# A minibinder against an HTH MerR-type domain protein, one change at a time

The starting design is a 66-residue helical minibinder, and the modelling cannot say with confidence how it sits on its target, an HTH MerR-type domain-containing protein. The target sequence used here may be just one domain of that protein.

Target: MPSSTWTISELAREFDVTPRTIRFYEDQGIVSPAREGRNRIFGPRDRTRLKLALRGKRLGLQLSEILTLIDMYDGPGDTEVQLRQYLSVLQQHRATLEQQRRDIEDTLQEISLQERQCRELLAQKP

Starting binder: MSMLEILAEAFEQALEEAEKNGDFAESFFELMHIAAIFKGSAAETGGEDSPEAKRFKELFDRFLAQ

In silico complex, binder last:
């Protein structure tokens, strides 16, 4: 049977990180191991959360973003709440992209104006 | 198609797109949201031992391996 609990050293070895890194994620609320005496005992939930956190970090996500996504996945399974949260994220992303599109359009208009002015000056200089 | 089938298909499509494009940062948000919705839907419908849930676990493990 595969192990169902891990020590900090076992997880550090598995994910090629230092125990200090894992303790940092505990301090940030990403993992919450049980205590057996002075030893931290990590279960499957914490192992999955650590794996997700390390992946999000490799992808350049902020720690707060990572924790929010992991807590959403690991939290109560209310589908309506989860769909509303996902819709909200999609709407925010859409708004960001729409703003970027407007900025690009504004920049292109500025360039067009400067091109016209440059051509006018060239036409004045035989 | 059941809700679980729809969600598993959506997850697979998003994962395949992320693997093709190499743009996992944006896909990470999408994939995690779909996964949370799948988990909630499986619990609400009693489908946690369904064929769809088994397939989803394989897809999620593939995502985690990235």
């Amino acid at each position: 049977m595969p192990s169902s609990t891990w020590t900090i050293s076992e997880l550090a070895r598995e994910f090629d990180v230092t125990p200090r890194t894992i303790r940092f994620y505990e301090d940030q609320g990403i993992v919450s191991p049980a205590r057996e005496g002075r030893n931290r005992i990590f279960g499957p939930r914490d192992r999955t959360r650590l794996k997700l956190a390390l992946r999000g970090k490799r992808l350049g996500l902020q720690l707060s973003e990572i924790l929010t996504l992991i807590d959403m996945y690991d939290g109560p399974g209310d589908t309506e709440v989860q769909l509303r949260q996902y819709l909200s994220v999609l709407q925010q992303h859409r708004a960001t992209l729409e703003q970027q599109r407007r900025d690009i359009e504004d920049t292109l208009q500025e360039i067009s104006l400067q091109e016209r002015q440059c051509r006018e000056l060239l036409a004045q200089k035989p | 198609m059941s809700m679980l089938e729809i969600l598993a298909e959506a997850f697979e499509q998003a994962l395949e797109e992320a693997e093709k494009n190499g743009d996992f940062a944006e896909s990470f948000f999408e994939l995690m949201h779909i996964a949370a919705i799948f988990k909630g839907s499986a619990a609400e419908t009693g489908g946690e031992d369904s064929p769809e849930a088994k397939r989803f676990k394989e897809l999620f493990d593939r995502f985690l391996a990235q």

Every structure and outcome below is a computed prediction, and none has been measured at the bench. The variants form a ranked series, with each round making one change to the best design so far.

## 1. H33M

The predicted binding call for H33M is a loss. Binder position 33 lies in helix 2, and methionine replaces a polar ring with a flexible, greasy chain. Neither version can be placed reliably on the target, so there are no contacts to explain the result. The starting design stays.

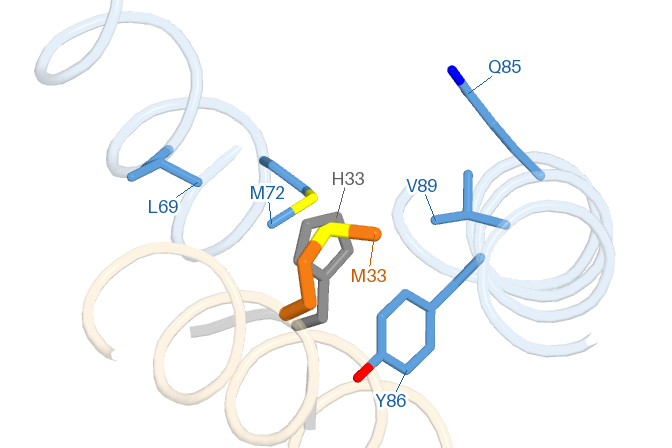
H33M near target L69, M72, Q85, Y86 and V89, with the old side chain in gray, the new one in orange and the target's residues in blue. Here and below, any dashes link polar atoms that lie close in one sampled model; some don't hold up in repeat predictions, and the text doesn't count them.

## 2. F60I

For binding to the target, F60I is predicted to be detrimental. It trades an aromatic ring in binder helix 3 for a smaller, branched side chain. Again, both placements are too uncertain to give a structural reason, and the binder keeps F60.

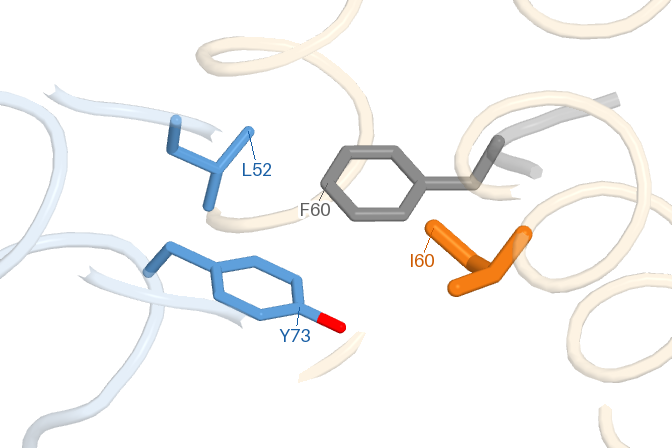
F60I with target L52 and Y73.

## 3. G40N

With G40N in place, the binder is predicted to outbind the best design so far, and the change is carried forward. The glycine version has no dependable placement, whereas this one does. Binder N40, in helix 2, rests against target loop residues G77 and D78 and hydrogen-bonds to the G77 backbone and to target T79.

An amide suits exposed loop backbone, so it plausibly gives the binder an anchor. Removing a flexible glycine may also steady the helix.

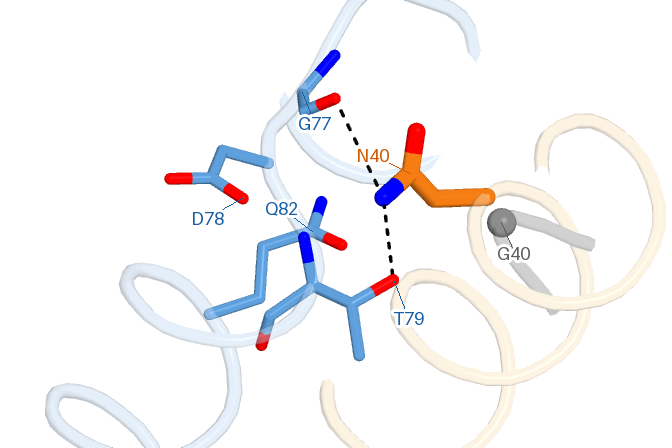
G40N with target G77, D78, T79 and Q82.

## 4. F63I

Versus the best design so far, the F63I variant is predicted to be the weaker binder. Binder F63, in helix 3, lies against target L52 and R55. Isoleucine gives up that packing and shows only a backbone hydrogen bond to R55. Binder F28 also loses touch with target L52 and G56, which suggests that the ring at position 63 helps seat the surrounding patch. F63 stays.

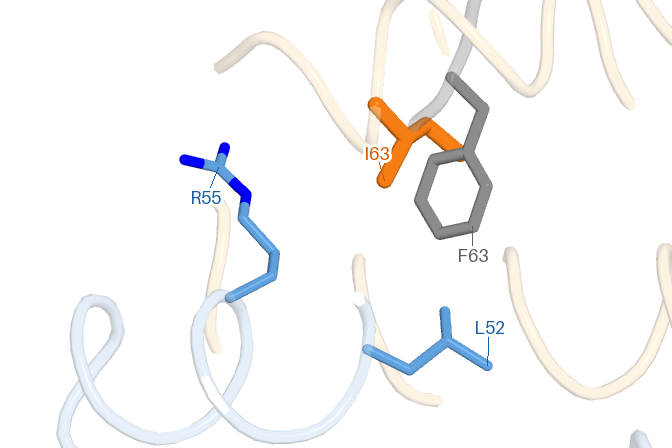
F63I with target L52 and R55.

## 5. F29I

The computed binding call for F29I is a large gain, and isoleucine is carried forward. In binder helix 2, F29 contacts target L61, E65 and L69. I29 keeps both leucines and exchanges E65 for target V89, while binder L64 picks up target T48.

The side chain's partners are now all aliphatic. A likely reading is that compact isoleucine fits among them better than a broad ring does.

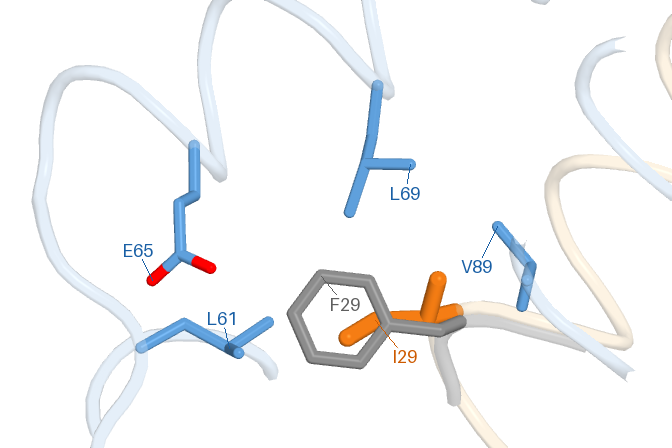
F29I with target L61, E65, L69 and V89.

## 6. E44A

For modelled binding, E44A is severely detrimental. E44, in binder helix 2, hydrogen-bonds to target T79. Alanine's methyl group cannot make that bond, and the binder's whole placement becomes uncertain. This suggests that the glutamate pins one end of the interface, and it is retained.

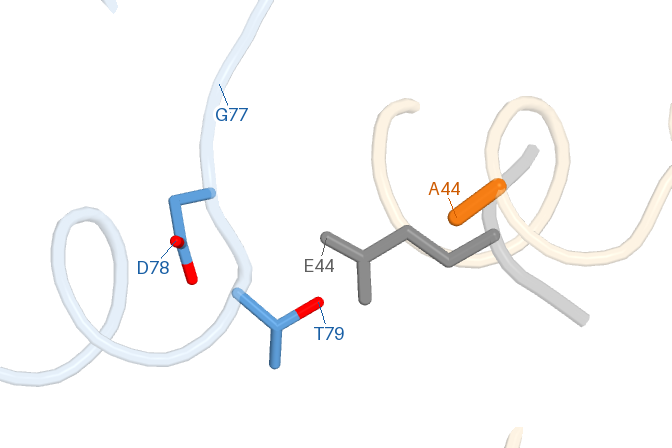
E44A with target G77, D78 and T79.

## 7. I37M

With I37M in place, the binder is expected to underperform the best design so far. Both side chains reach from binder helix 2 to target Q82, L83 and Y86. The visible difference comes a turn along the helix, where binder N40 loses its hydrogen bond to the target G77 backbone. The longer methionine may shift the helix enough to spoil that geometry. I37 stays.

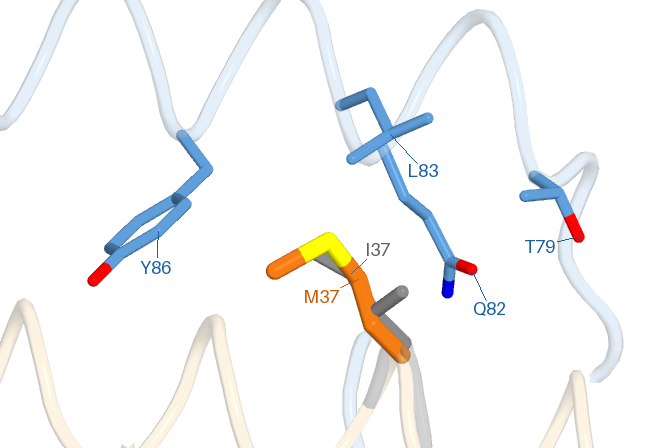
I37M with target T79, Q82, L83 and Y86.

## 8. E44L

Versus the best design so far, the E44L variant is modelled as a much weaker binder and is dropped. The hydrogen bond to target T79 disappears, and leucine finds no consistent partner. Far along helix 2, binder E26, I29 and E30 lose target H93, V89 and L90, respectively.

A small and a large nonpolar replacement have now both fared badly, so this position seems to depend on hydrogen bonding more than on bulk.

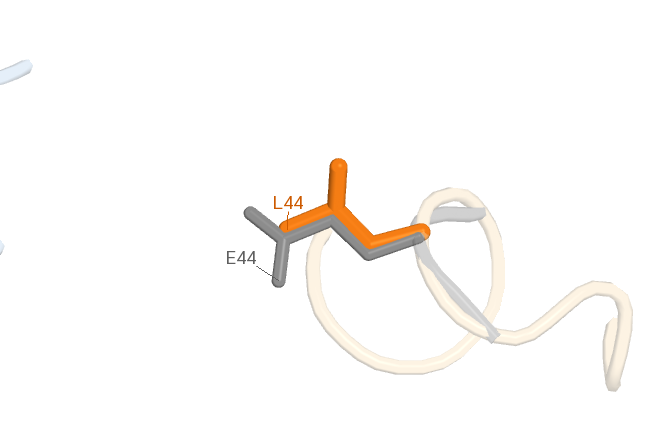
E44L, with the old binder laid onto the new pose and no target residue near enough to draw.

## 9. F24S

The predicted binding call for F24S is a gain, so serine is carried forward. Position 24 sits in a binder loop, and either side chain only grazes target L59. The contacts therefore do not explain the improvement. One possibility is that a small polar residue suits this loop better than a ring with little target surface to cover.

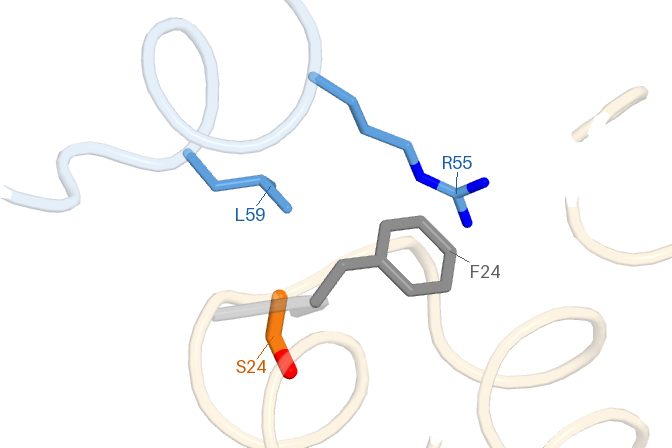
F24S with target R55 and L59.

## 10. H33R

For binding to the target, H33R is computed to be strongly detrimental. Binder H33 nestles among target M72, Q85, Y86 and V89, and arginine keeps only M72. Binder E26, I29 and I34 also lose target H93, V89 and Y86, respectively. Instead, binder M3 and L7 meet target Y86, and binder Q13 hydrogen-bonds to target H93.

Those new contacts point to a shifted pose, perhaps because a long, charged side chain cannot fit where the compact ring does. H33 stays.

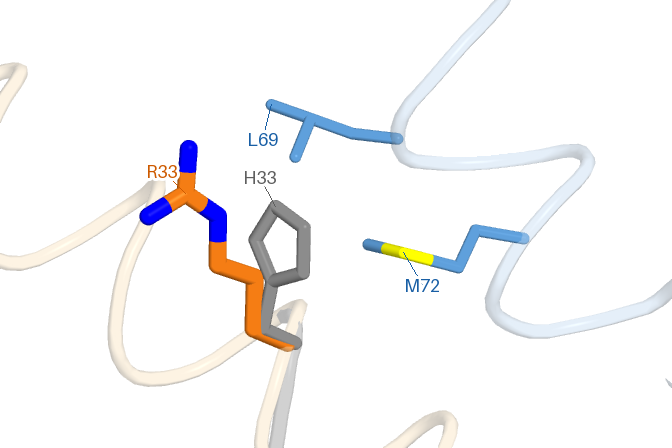
H33R with target L69 and M72, the old binder superimposed on the new pose.

## 11. F28L

With F28L in place, the binder appears to match the best design so far in predicted binding. F28, in binder helix 2, spreads across target L52, R55, G56, L59, L61 and L69. Leucine reaches only R55 and L59, and binder I29 loses target L61.

The shrinking footprint does not explain a tie, though a smaller hydrophobic group may simply cover enough of this patch. With no gain, F28 is kept.

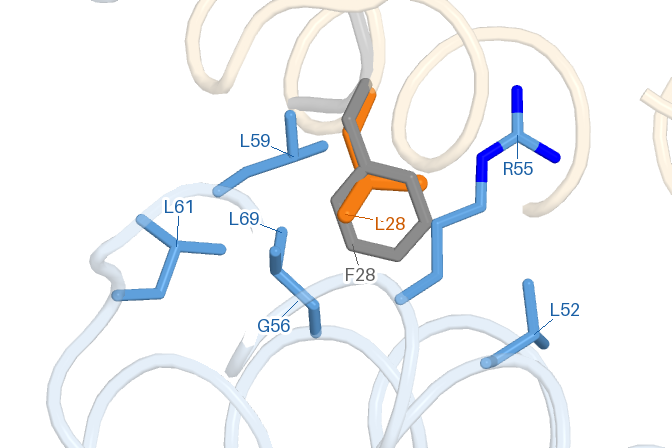
F28L with target L52, R55, G56, L59, L61 and L69.

## 12. N40H

Versus the best design so far, the N40H variant is expected to be the weaker binder. At this stage, binder N40 touches target G77 and hydrogen-bonds to its backbone. Histidine bonds instead to the backbones of target M72 and G75, and lies against target P76, G77 and Q82.

That looks attractive locally, but binder E26, I29 and H33 lose target H93, V89 and Q85, respectively. Accommodating the larger ring seems to cost packing elsewhere along helix 2. N40 stays.

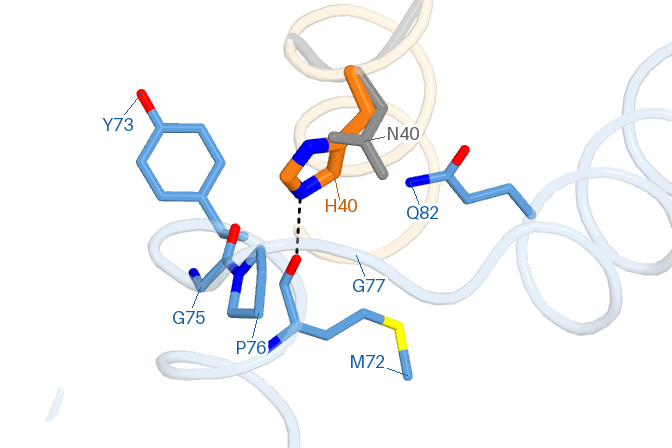
N40H with target M72, Y73, G75, P76, G77 and Q82, the old binder laid onto the new pose.

## 13. E30K

The modelled binding call for E30K is no change. In binder helix 2, glutamate and lysine both lean on target Y86 and L90. Since reversing the charge makes little difference, the contact probably relies on the hydrocarbon stretch that both side chains have. E30 remains.

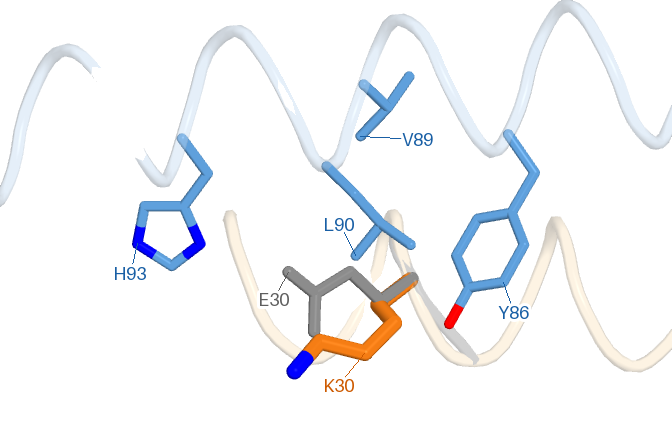
E30K with target Y86, V89, L90 and H93.

## 14. F28N

For predicted binding, F28N is heavily detrimental. Of the broad, leucine-rich patch under binder F28, asparagine touches only target L59. Binder D23 gains a salt bridge to target R58, and binder K39 a hydrogen bond to the target Y73 backbone, but these do not compensate.

Leucine is tolerated here and is similar in size to asparagine, so the likely problem is lost hydrophobicity. F28 stays.

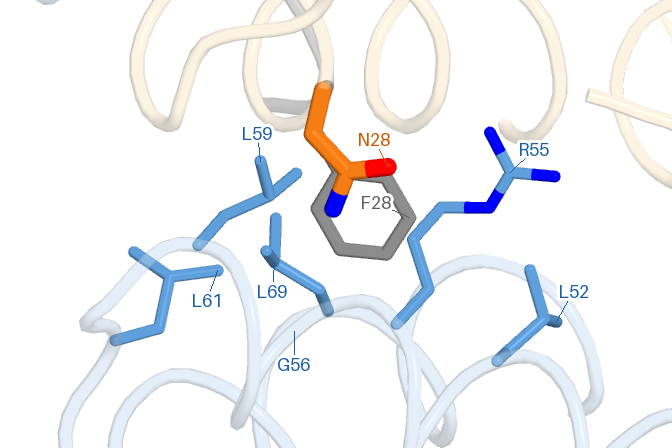
F28N with target L52, R55, G56, L59, L61 and L69.

## 15. S41Y

With S41Y in place, the binder is predicted to draw level with the best design so far. S41, in binder helix 2, only brushes target T79, while tyrosine makes fuller contact with it. Laying a large ring against this small polar residue may bury too little to matter. Serine is retained.

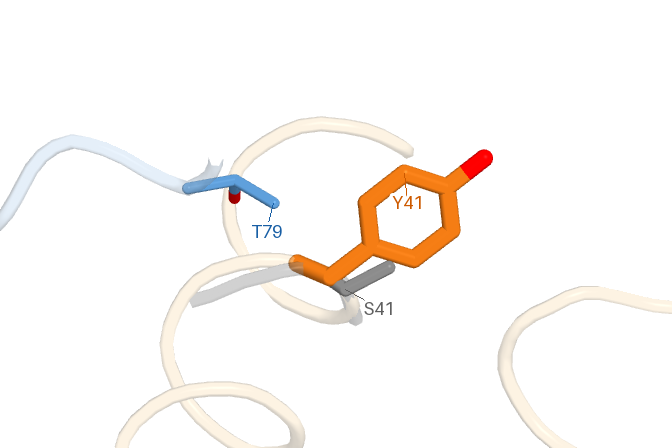
S41Y with target T79.

## 16. A65E

Versus the best design so far, the A65E variant is modelled as an equally good binder. A65, at the end of binder helix 3, hardly reaches target K51, whereas glutamate forms a salt bridge with it. Surface charges are already well solvated by water, which may be why pairing them adds so little. A65 stays.

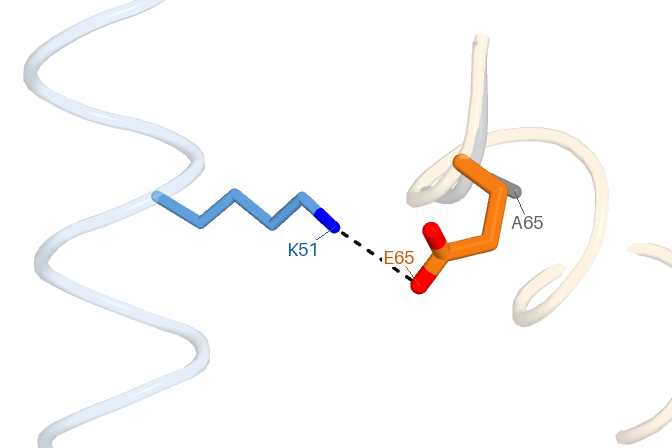
A65E with target K51.

## 17. T45S

The computed binding call for T45S is no change. Neither residue at this position in binder helix 2 keeps up a contact with the target, which fits a neutral result. Binder I29 loses target V89, without an evident cost in this variant. T45 is kept.

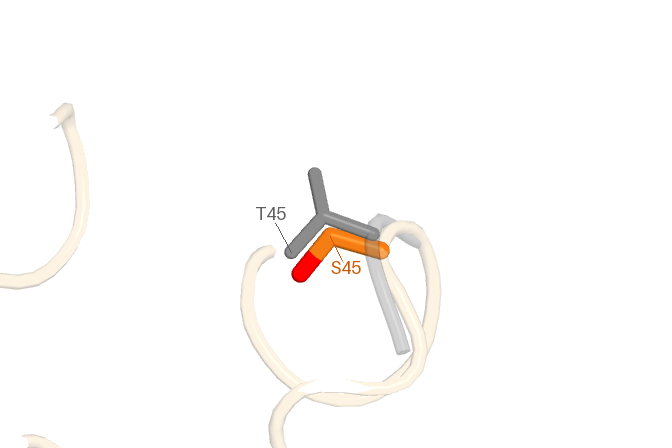
T45S, with no target residue close enough to show.

## 18. I29W

For binding to the target, I29W is expected to be detrimental. Tryptophan meets the same target residues as isoleucine, namely L61, L69 and V89, but binder H33 loses target Q85. The bulky ring may prop helix 2 away from the surface. Both aromatics tried here rank below isoleucine, which stays.

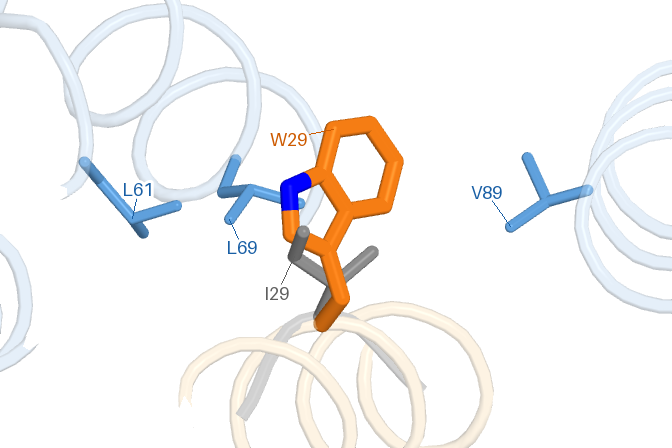
I29W with target L61, L69 and V89.

## 19. N40T

With N40T in place, the binder is predicted to fall short of the best design so far. Threonine loses both the packing and the backbone hydrogen bond at target G77, and settles on no other partner. Binder I34 also loses target Y86, and binder I37 loses target Q82 and L83.

Threonine can hydrogen-bond, but its short, branched side chain probably lacks the reach and orientation of the amide. N40 is retained.

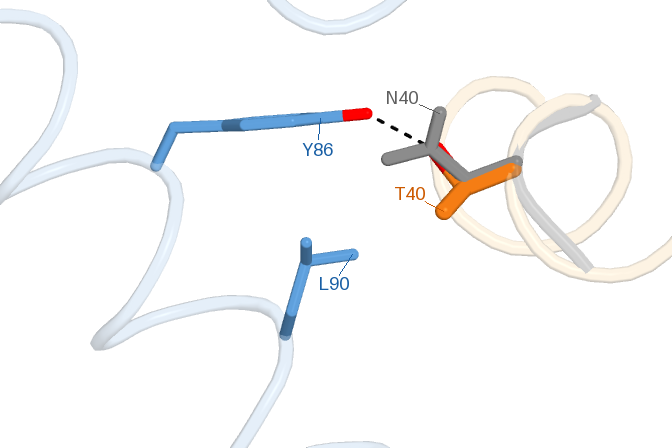
N40T with target Y86 and L90, the old binder overlaid on the new pose.

## The final design

The overall best design is the one from round 9, carrying F24S, F29I and G40N. Its predicted binding is far better than that of the start, and its interface is modelled with confidence.

Final binder: MSMLEILAEAFEQALEEAEKNGDSAESFIELMHIAAIFKNSAAETGGEDSPEAKRFKELFDRFLAQ

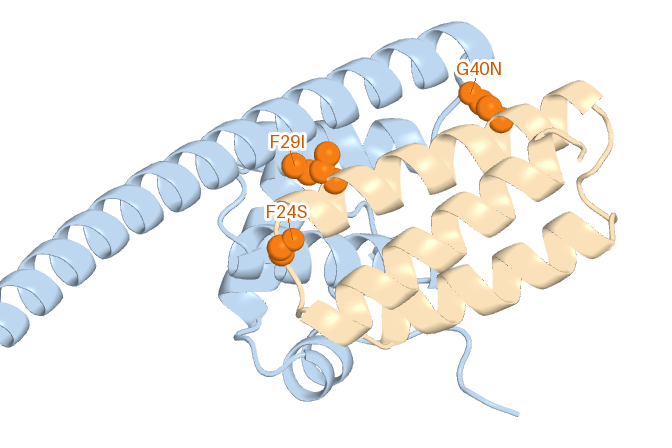
The whole final complex, with the target in pale blue, the binder in pale orange and the side chains that differ from the start as orange spheres.

## What this target wants from a binder

The predictions favor a helix laid across the target's largely hydrophobic helical surface, with polar anchors at one end. Binder helix 2 does most of this work. Position 28 favors a substantial hydrophobic side chain, phenylalanine or leucine, near target R55 and L59. Position 29 favors isoleucine over aromatics against target L61, L69 and V89. Beside target Y86, histidine is preferred to methionine or arginine at binder position 33, and isoleucine to methionine at 37. Binder M32, A35, A36 and K39 gather around target Y73, although no round tests them.

The favored anchors are binder N40, bonded to the target G77 backbone, and binder E44, bonded to target T79. In binder helix 3, phenylalanine is preferred to isoleucine both at 60, against target Y73, and at 63, against target L52 and R55. At binder loop position 24, serine ranks above phenylalanine.

The changes most worth avoiding, by these predictions, are a small polar residue at binder position 28, arginine at 33 and a nonpolar residue at 44. The swaps tried at 30, 41, 45 and 65 make little difference. Extra contacts alone do not ensure better predicted binding, and the favored side chains tend to be those that fit their own site while leaving the rest of helix 2 seated.